User: The target is phosphoribosyl-AMP cyclohydrolase from Candidatus Altarchaeales.

Target sequence: MDNFDLYTVISQDYKTNEILMVAYANDEAVIKTFETGKVHYFSTSRKQLWLKGETSGHFQYVKEMDIDCDGDTILYKIEQKGAACHTGNRSCFFRRIEK

Starting minibinder: NEKEEFLKELKNIKYSKAAFKIIKSIAKSDKNKKIKSYSDIKKNYKSPVEYLIDVLKNESKDAGYLFYIKLFIKMLPESKEKEKLKKAYLKAVQ

A model of the two together, with the target as the first chain:
Amino acid sequence: MDNFDLYTVISQDYKTNEILMVAYANDEAVIKTFETGKVHYFSTSRKQLWLKGETSGHFQYVKEMDIDCDGDTILYKIEQKGAACHTGNRSCFFRRIEK
Amino acid sequence: NEKEEFLKELKNIKYSKAAFKIIKSIAKSDKNKKIKSYSDIKKNYKSPVEYLIDVLKNESKDAGYLFYIKLFIKMLPESKEKEKLKKAYLKAVQ
Repeated sequence: MDNFDLYTVISQDYKTNEILMVAYANDEAVIKTFETGKVHYFSTSRKQLWLKGETSGHFQYVKEMDIDCDGDTILYKIEQKGAACHTGNRSCFFRRIEK
Repeated sequence: NEKEEFLKELKNIKYSKAAFKIIKSIAKSDKNKKIKSYSDIKKNYKSPVEYLIDVLKNESKDAGYLFYIKLFIKMLPESKEKEKLKKAYLKAVQ
């Protein structure tokens, strides 16, 4: 079984239920997340695994992992250290378009 | 003791912990009410592999089980049991 699968990953604050960010993971990233308890993603642009927070210290500690009904989207419920977004915002979803 | 027996079947202690968590999650989510834990798997099957092969035959379109089973397979050391489970998995996903 080669690594065919690319999952969409939604990371949610396990206490507040705030949606923090969306990214991608391959099977290796998911397995590493299980093994370490720290969220790993897969960068589609760099084609490599990355440990969230490795440089910034803003690690995401996994409390729960859910898979969606189609098996292609993962929900991580996490303890987020610091900001999830590279902009410095806690959540990457900080811009609002008027309804 | 159940964890120790499960770990005995896996050569890598690190993968054994993760694989054990996955098989427990599969058991908790099993629609067969007789299977809710690793202990139930041991009562009804010769091994976790045989249990998962049975799940694959009955749950071929349940993406949630397929996701967990694939992760479990990837965490197993190379063995004839792993290859048998891989074949059942591939058949279930076509």

Reply: Every structure and every effect on binding described here comes from computation, not from an experiment.

User: The first step changes the binder's leucine 71 to lysine and lysine 74 to leucine, both in helix 5. What happens?

Reply: The pair ranks lower, so the starting design remains the incumbent. Leu71 originally rests against the target's Val30, Ile31 and Phe34, while Lys74 forms a salt bridge with target Asp27. The variant cannot be placed reliably on the target. Putting charge on a hydrophobic patch and removing a charge pair could each hurt, but their effects are not separated.

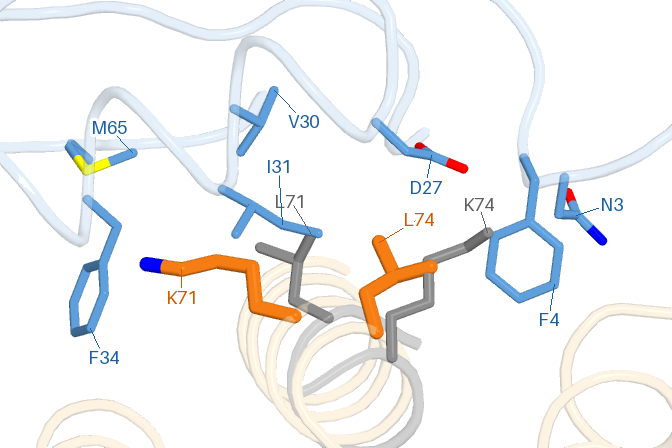
Leucine 71 to lysine and lysine 74 to leucine, with old side chains gray, new ones orange, and target residues including Asp27, Val30, Ile31 and Phe34 blue. In every panel, a dashed line is a polar contact in that particular model; the text counts only contacts that most of the models share.

User: What about lysine 86 to serine, in helix 6?

Reply: Predicted binding is essentially unchanged, and the mutation is not kept. Lys86 lies against the target's Met1, whereas the shorter serine has no lasting contact. That interaction appears to contribute little.

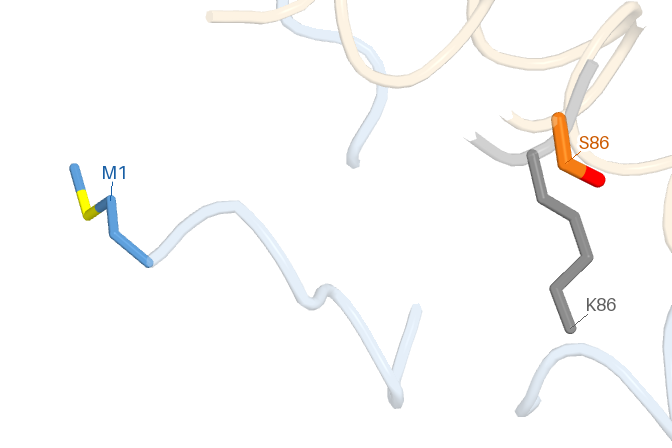
Lysine 86 to serine, with target Met1.

User: And isoleucine 73 to tryptophan, in helix 5?

Reply: It ranks about level with the incumbent, which stays. Ile73 also touches target Met1, and tryptophan, despite its size, finds no stable partner. Again, contact with the target's first residue seems dispensable.

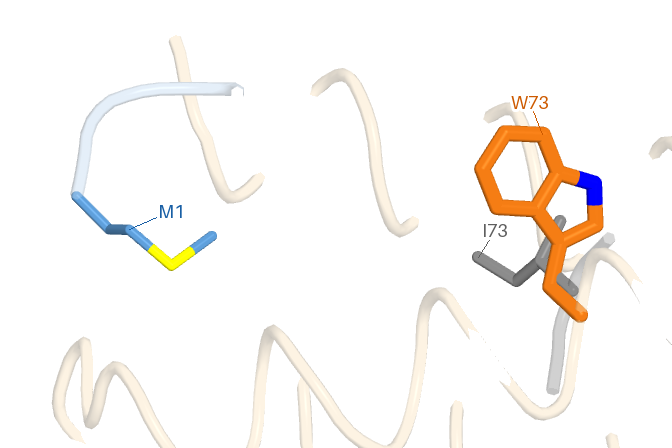
Isoleucine 73 to tryptophan, with target Met1.

User: How do glycine 64 to phenylalanine and phenylalanine 67 to methionine fare together?

Reply: They leave predicted binding about the same, and neither is adopted. On helix 5, Phe67 meets the target's Tyr7, Met65, Ile67 and Ile74. Methionine retains only Ile67, which the new Phe64 also covers. Binder Ala63 loses target Asp70, and binder Met75 loses target Phe34. The added ring may offset these losses.

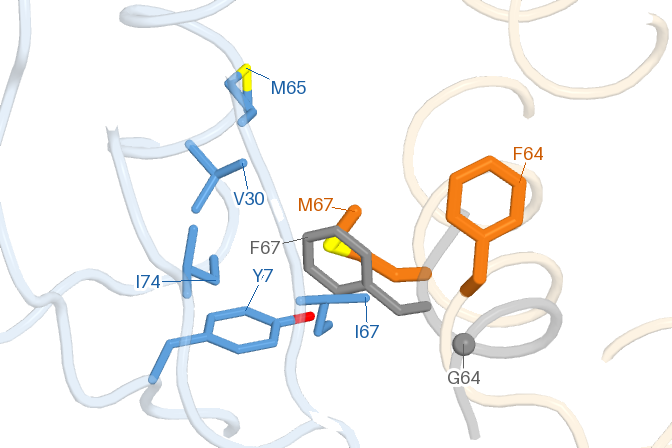
Glycine 64 to phenylalanine and phenylalanine 67 to methionine, with target Tyr7, Met65, Ile67 and Ile74.

User: What does asparagine 44 to lysine do in helix 3?

Reply: It ranks higher and becomes the incumbent. Neither side chain holds a contact with the target, so there is no direct explanation. Elsewhere, binder Tyr15 gains packing against target Ile31 and Lys32, and binder Lys17 gains a backbone hydrogen bond to target Glu35. The binder's Ile22, Ala63 and Leu71 lose contact with Phe34, Asp70 and Val30, respectively.

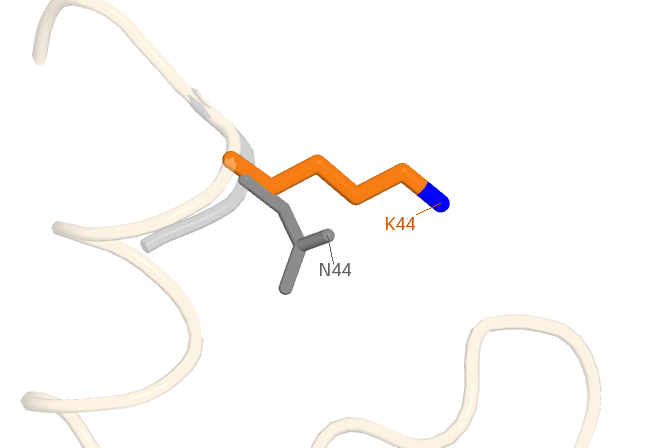
Asparagine 44 to lysine, with the old binder overlaid on the new pose and no target residue near enough to draw.

User: Next is phenylalanine 67 to tryptophan.

Reply: Predicted binding is sharply reduced, so phenylalanine stays. In the incumbent, its ring sits among the target's Tyr7, Val30, Ile67 and Ile74. With tryptophan, no dependable bound arrangement emerges. The larger double ring may not fit this hydrophobic site.

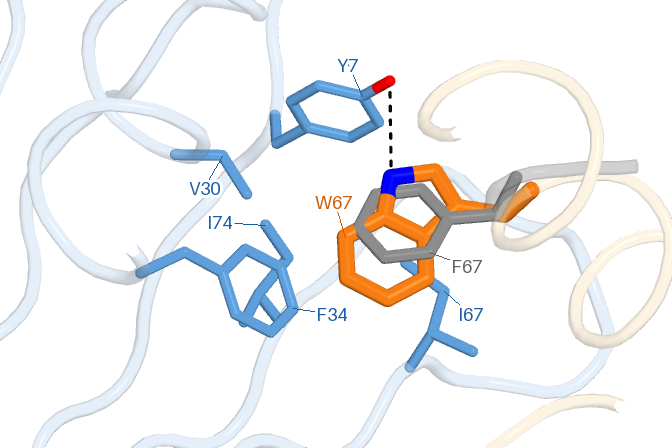
Phenylalanine 67 to tryptophan, with target Tyr7, Val30, Ile67 and Ile74.

User: How about alanine 63 to isoleucine, in helix 5?

Reply: Predicted binding is improved, and the mutation is carried forward. Alanine only grazes the target loop at Asp68, Cys69 and Gly71, while isoleucine settles against Asp70 and Gly71. Its extra bulk plausibly closes a gap, although binder Phe67 loses contact with target Val30.

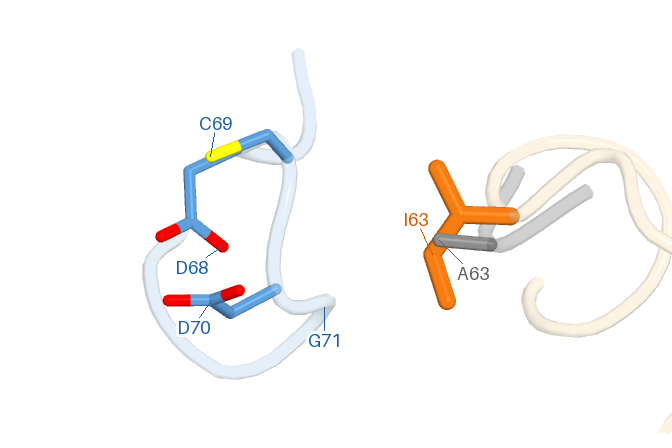
Alanine 63 to isoleucine, with target Asp68, Cys69, Asp70 and Gly71.

User: What follows from lysine 70 to glutamate, on the same helix?

Reply: The design ranks far lower and is dropped. Lys70 makes salt bridges with the target's Asp5 and Asp27 and a hydrogen bond to its Tyr7. The variant has no trustworthy pose, probably because glutamate brings a negative charge to two acidic side chains.

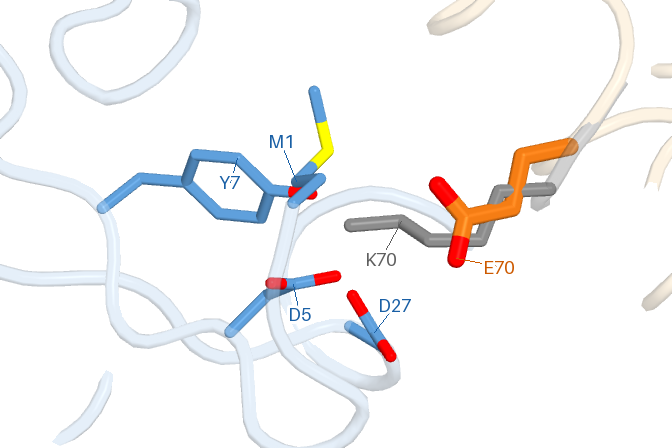
Lysine 70 to glutamate, with target Asp5, Tyr7 and Asp27.

User: And glycine 64 to lysine?

Reply: This ranks higher, giving a new incumbent. Glycine just brushes target Ile67, and lysine has no persistent partner. Binder Phe67 regains target Val30, while binder Ile63 loses target Gly71. Lysine favors a helix more than glycine does, so it may steady helix 5, but the contacts do not establish the cause.

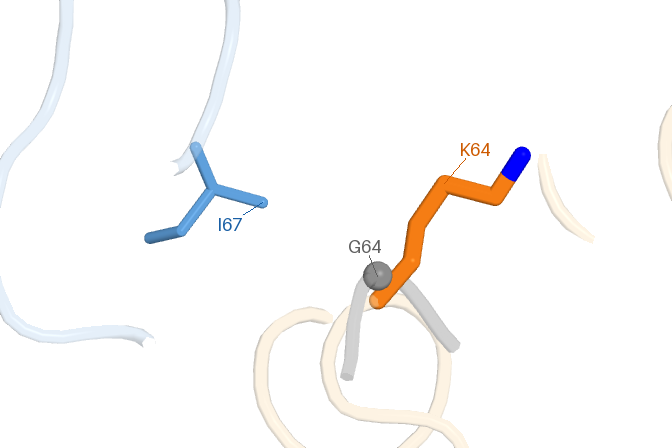
Glycine 64 to lysine, with target Ile67.

User: The next step pairs valine 55 to isoleucine, in helix 4, with tyrosine 68 to leucine, in helix 5.

Reply: Together they improve predicted binding, and both are kept. Position 55 stays off the interface. Leu68 lies against target Phe34 as tyrosine did, and the binder's Lys21 and Ile22 now reach that ring while Phe67 leaves it. The smaller leucine may let helix 2 approach, though neither mutation can be credited alone.

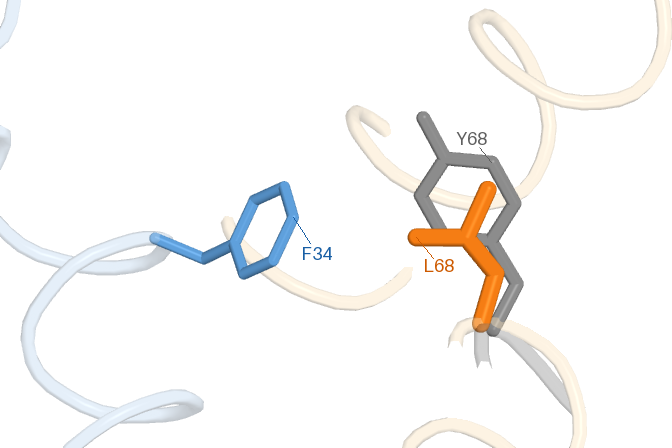
Tyrosine 68 to leucine, with target Phe34.

User: What about lysine 70 to phenylalanine?

Reply: Predicted binding is greatly reduced, and lysine is retained. The ring leans on the target's Met1 and Tyr7 but cannot reproduce the salt bridges to Asp5 and Asp27 or the hydrogen bond to Tyr7. Binder Tyr15 and Lys17 also lose interactions with target Glu35. Both replacements at position 70 suggest that this acidic site needs a positive charge.

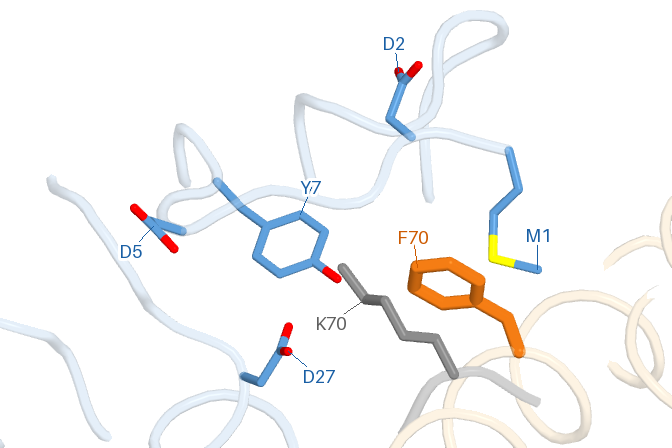
Lysine 70 to phenylalanine, with target Met1, Asp5, Tyr7 and Asp27.

User: How do valine 49 to isoleucine, in helix 4, and tyrosine 65 to phenylalanine, in helix 5, compare with the incumbent?

Reply: The pair ranks higher and replaces it. Neither position engages the target steadily, before or after, so the contacts leave the gain unexplained. Both mutations add hydrophobic character and might improve the binder's own packing.

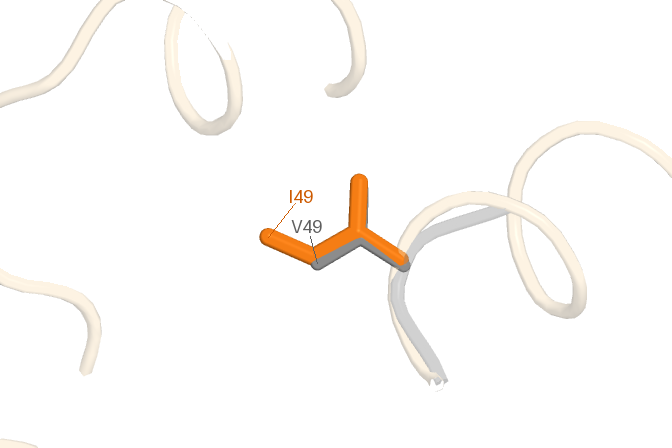
Valine 49 to isoleucine, with no target residue close enough to show.

User: What happens with phenylalanine 67 to glutamine?

Reply: It ranks much lower, and the incumbent stands. Phe67 nestles against the target's Tyr7, Ile67 and Ile74, whereas the glutamine variant's placement is uncertain. A polar amide probably suits this surface poorly. With tryptophan also disfavored, and methionine tolerated alongside Phe64, the site seems to prefer a hydrophobic side chain of limited size.

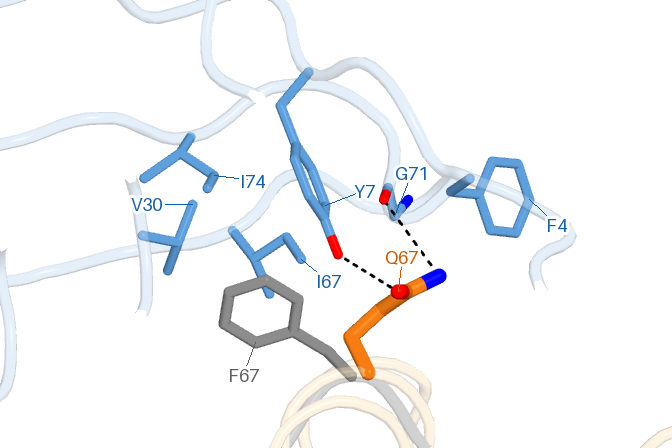
Phenylalanine 67 to glutamine, with target Tyr7, Ile67 and Ile74.

User: And alanine 18 to leucine, in helix 2?

Reply: Predicted binding is strongly reduced, so alanine stays. Ala18 fits against target Phe34 and Glu35 and makes a backbone hydrogen bond to Glu35. Leucine keeps only Phe34, and neighboring Lys17 loses its hold on Glu35 too. The larger side chain likely pushes this part of the binder away.

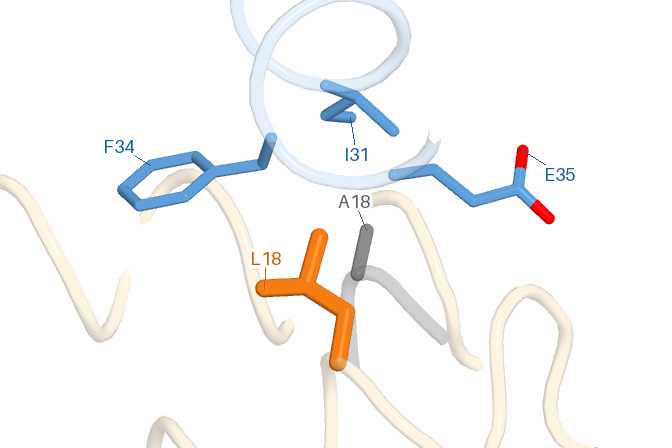
Alanine 18 to leucine, with target Ile31, Phe34 and Glu35.

User: What of phenylalanine 6 to lysine, in helix 1, combined with tyrosine 15 to serine, in a loop?

Reply: That combination ranks far lower and is discarded. Tyr15 spans the target's Ile31, Lys32 and Glu35. Serine holds none of them, and binder Lys17 loses its backbone hydrogen bond to Glu35. Position 6 has no regular target contact either way, but lysine there could disturb the fold, so either mutation may be responsible.

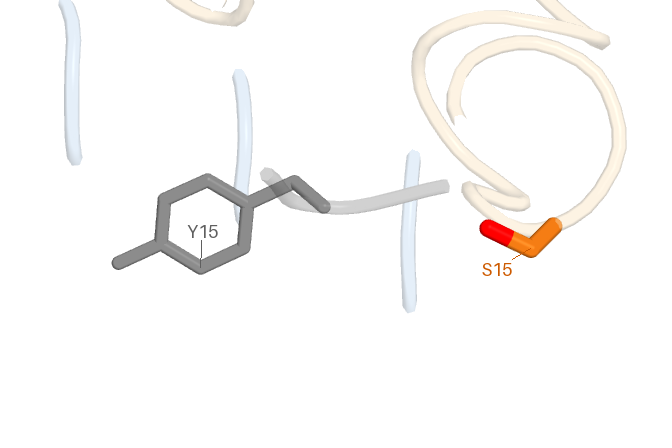
Tyrosine 15 to serine, with the old binder superposed on the new pose and no target residue near enough to draw.

User: Next come serine 16 to aspartate, in helix 2, and lysine 64 to arginine.

Reply: Predicted binding is about unchanged, and neither is carried forward. Ser16 skims target Glu35, and aspartate puts a like charge beside it. Arg64, like lysine in this incumbent, only grazes target Ile67. Binder Ile63 gains contact with target Asp70 and Gly71, which might balance some repulsion.

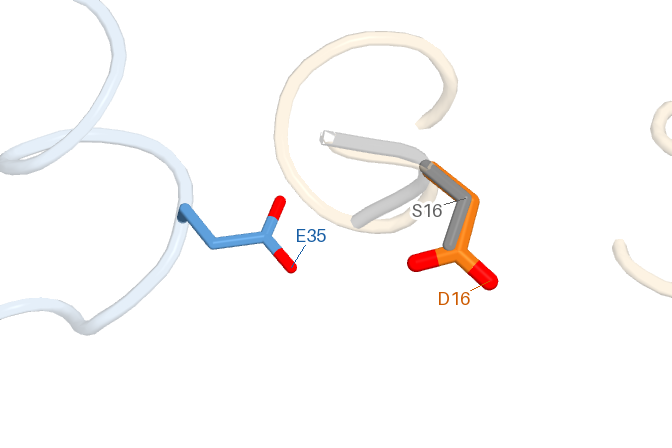
Serine 16 to aspartate, with target Glu35.

User: How does methionine 75 to phenylalanine fare, in helix 5?

Reply: It ranks much lower, so methionine remains. Both side chains touch target Ile31, but with phenylalanine present, binder Leu71 no longer does. A rigid ring may crowd a spot that flexible methionine accommodates, although that modest change in contacts hardly explains so large a drop.

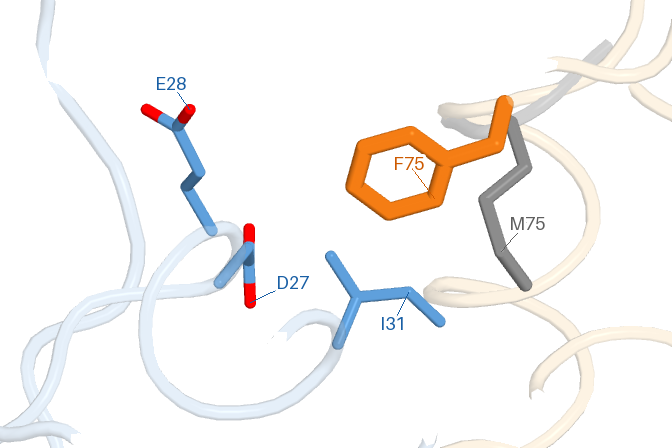
Methionine 75 to phenylalanine, with target Asp27, Glu28 and Ile31.

User: And lysine 21 to tyrosine, in helix 2?

Reply: Predicted binding is reduced, and the incumbent holds. Lys21 lies along target Phe34 and hydrogen bonds to its backbone. Tyrosine keeps the packing and reaches target Met65, but loses the hydrogen bond. The added contact apparently does not make up for it.

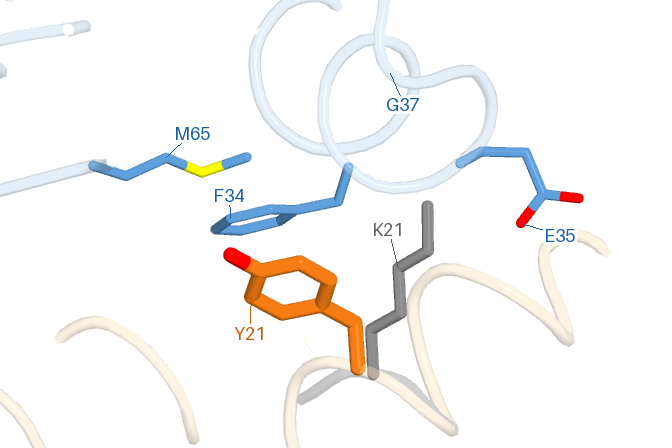
Lysine 21 to tyrosine, with target Phe34, Glu35, Gly37 and Met65.

User: What does leucine 71 to asparagine do?

Reply: The variant ranks far lower and is not kept. Leu71 sits against the target helix at Asp27, Val30, Ile31 and Phe34, and asparagine yields no reliable complex. A small polar group probably cannot cover this largely hydrophobic face, which also fits the earlier result for the pair containing Lys71.

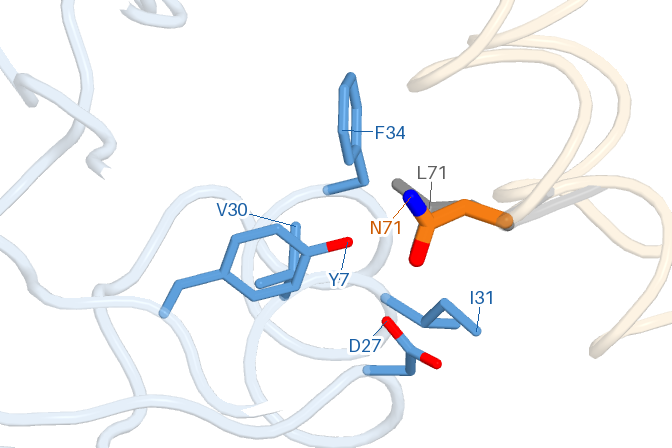
Leucine 71 to asparagine, with the variant overlaid on the earlier pose beside target Asp27, Val30, Ile31 and Phe34.

User: Which design is best overall?

Reply: The present incumbent, which ranks far higher than the start and has a confidently predicted interface. It carries asparagine 44 to lysine, valine 49 to isoleucine, valine 55 to isoleucine, alanine 63 to isoleucine, glycine 64 to lysine, tyrosine 65 to phenylalanine and tyrosine 68 to leucine.

Its sequence is: NEKEEFLKELKNIKYSKAAFKIIKSIAKSDKNKKIKSYSDIKKKYKSPIEYLIDILKNESKDIKFLFLIKLFIKMLPESKEKEKLKKAYLKAVQ

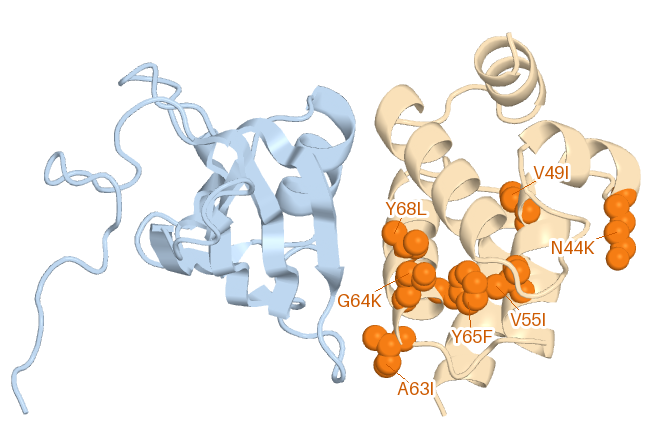
The whole final complex, with the target pale blue, the binder pale orange and side chains that differ from the start as orange spheres.

User: What does this target want from a binder?

Reply: The predictions favor a helix 5 that combines well-fitted hydrophobic side chains with positive charges. Binder Phe67 covers the target's Tyr7, Ile67 and Ile74, while Leu68, Leu71 and Met75 together cover its Val30, Ile31 and Phe34. Binder Lys70 pairs with target Asp5 and Asp27 and hydrogen bonds to Tyr7, and Lys74 also pairs with Asp27.

Around target Phe34 and Glu35, they favor a close approach by helix 2 and the preceding loop. That means a small Ala18, backbone hydrogen bonds from Lys17 and Ala18, a hydrogen bond from Lys21, and packing from Tyr15 and Ile22. Several gains arise at positions without steady target contacts, so the binder's own structure probably matters too.

They disfavor an acidic or aromatic residue at binder position 70, polar residues at 67 or 71, and bulkier replacements at 18, 21, 67 or 75. Contacts with target Met1 appear to add little to predicted binding.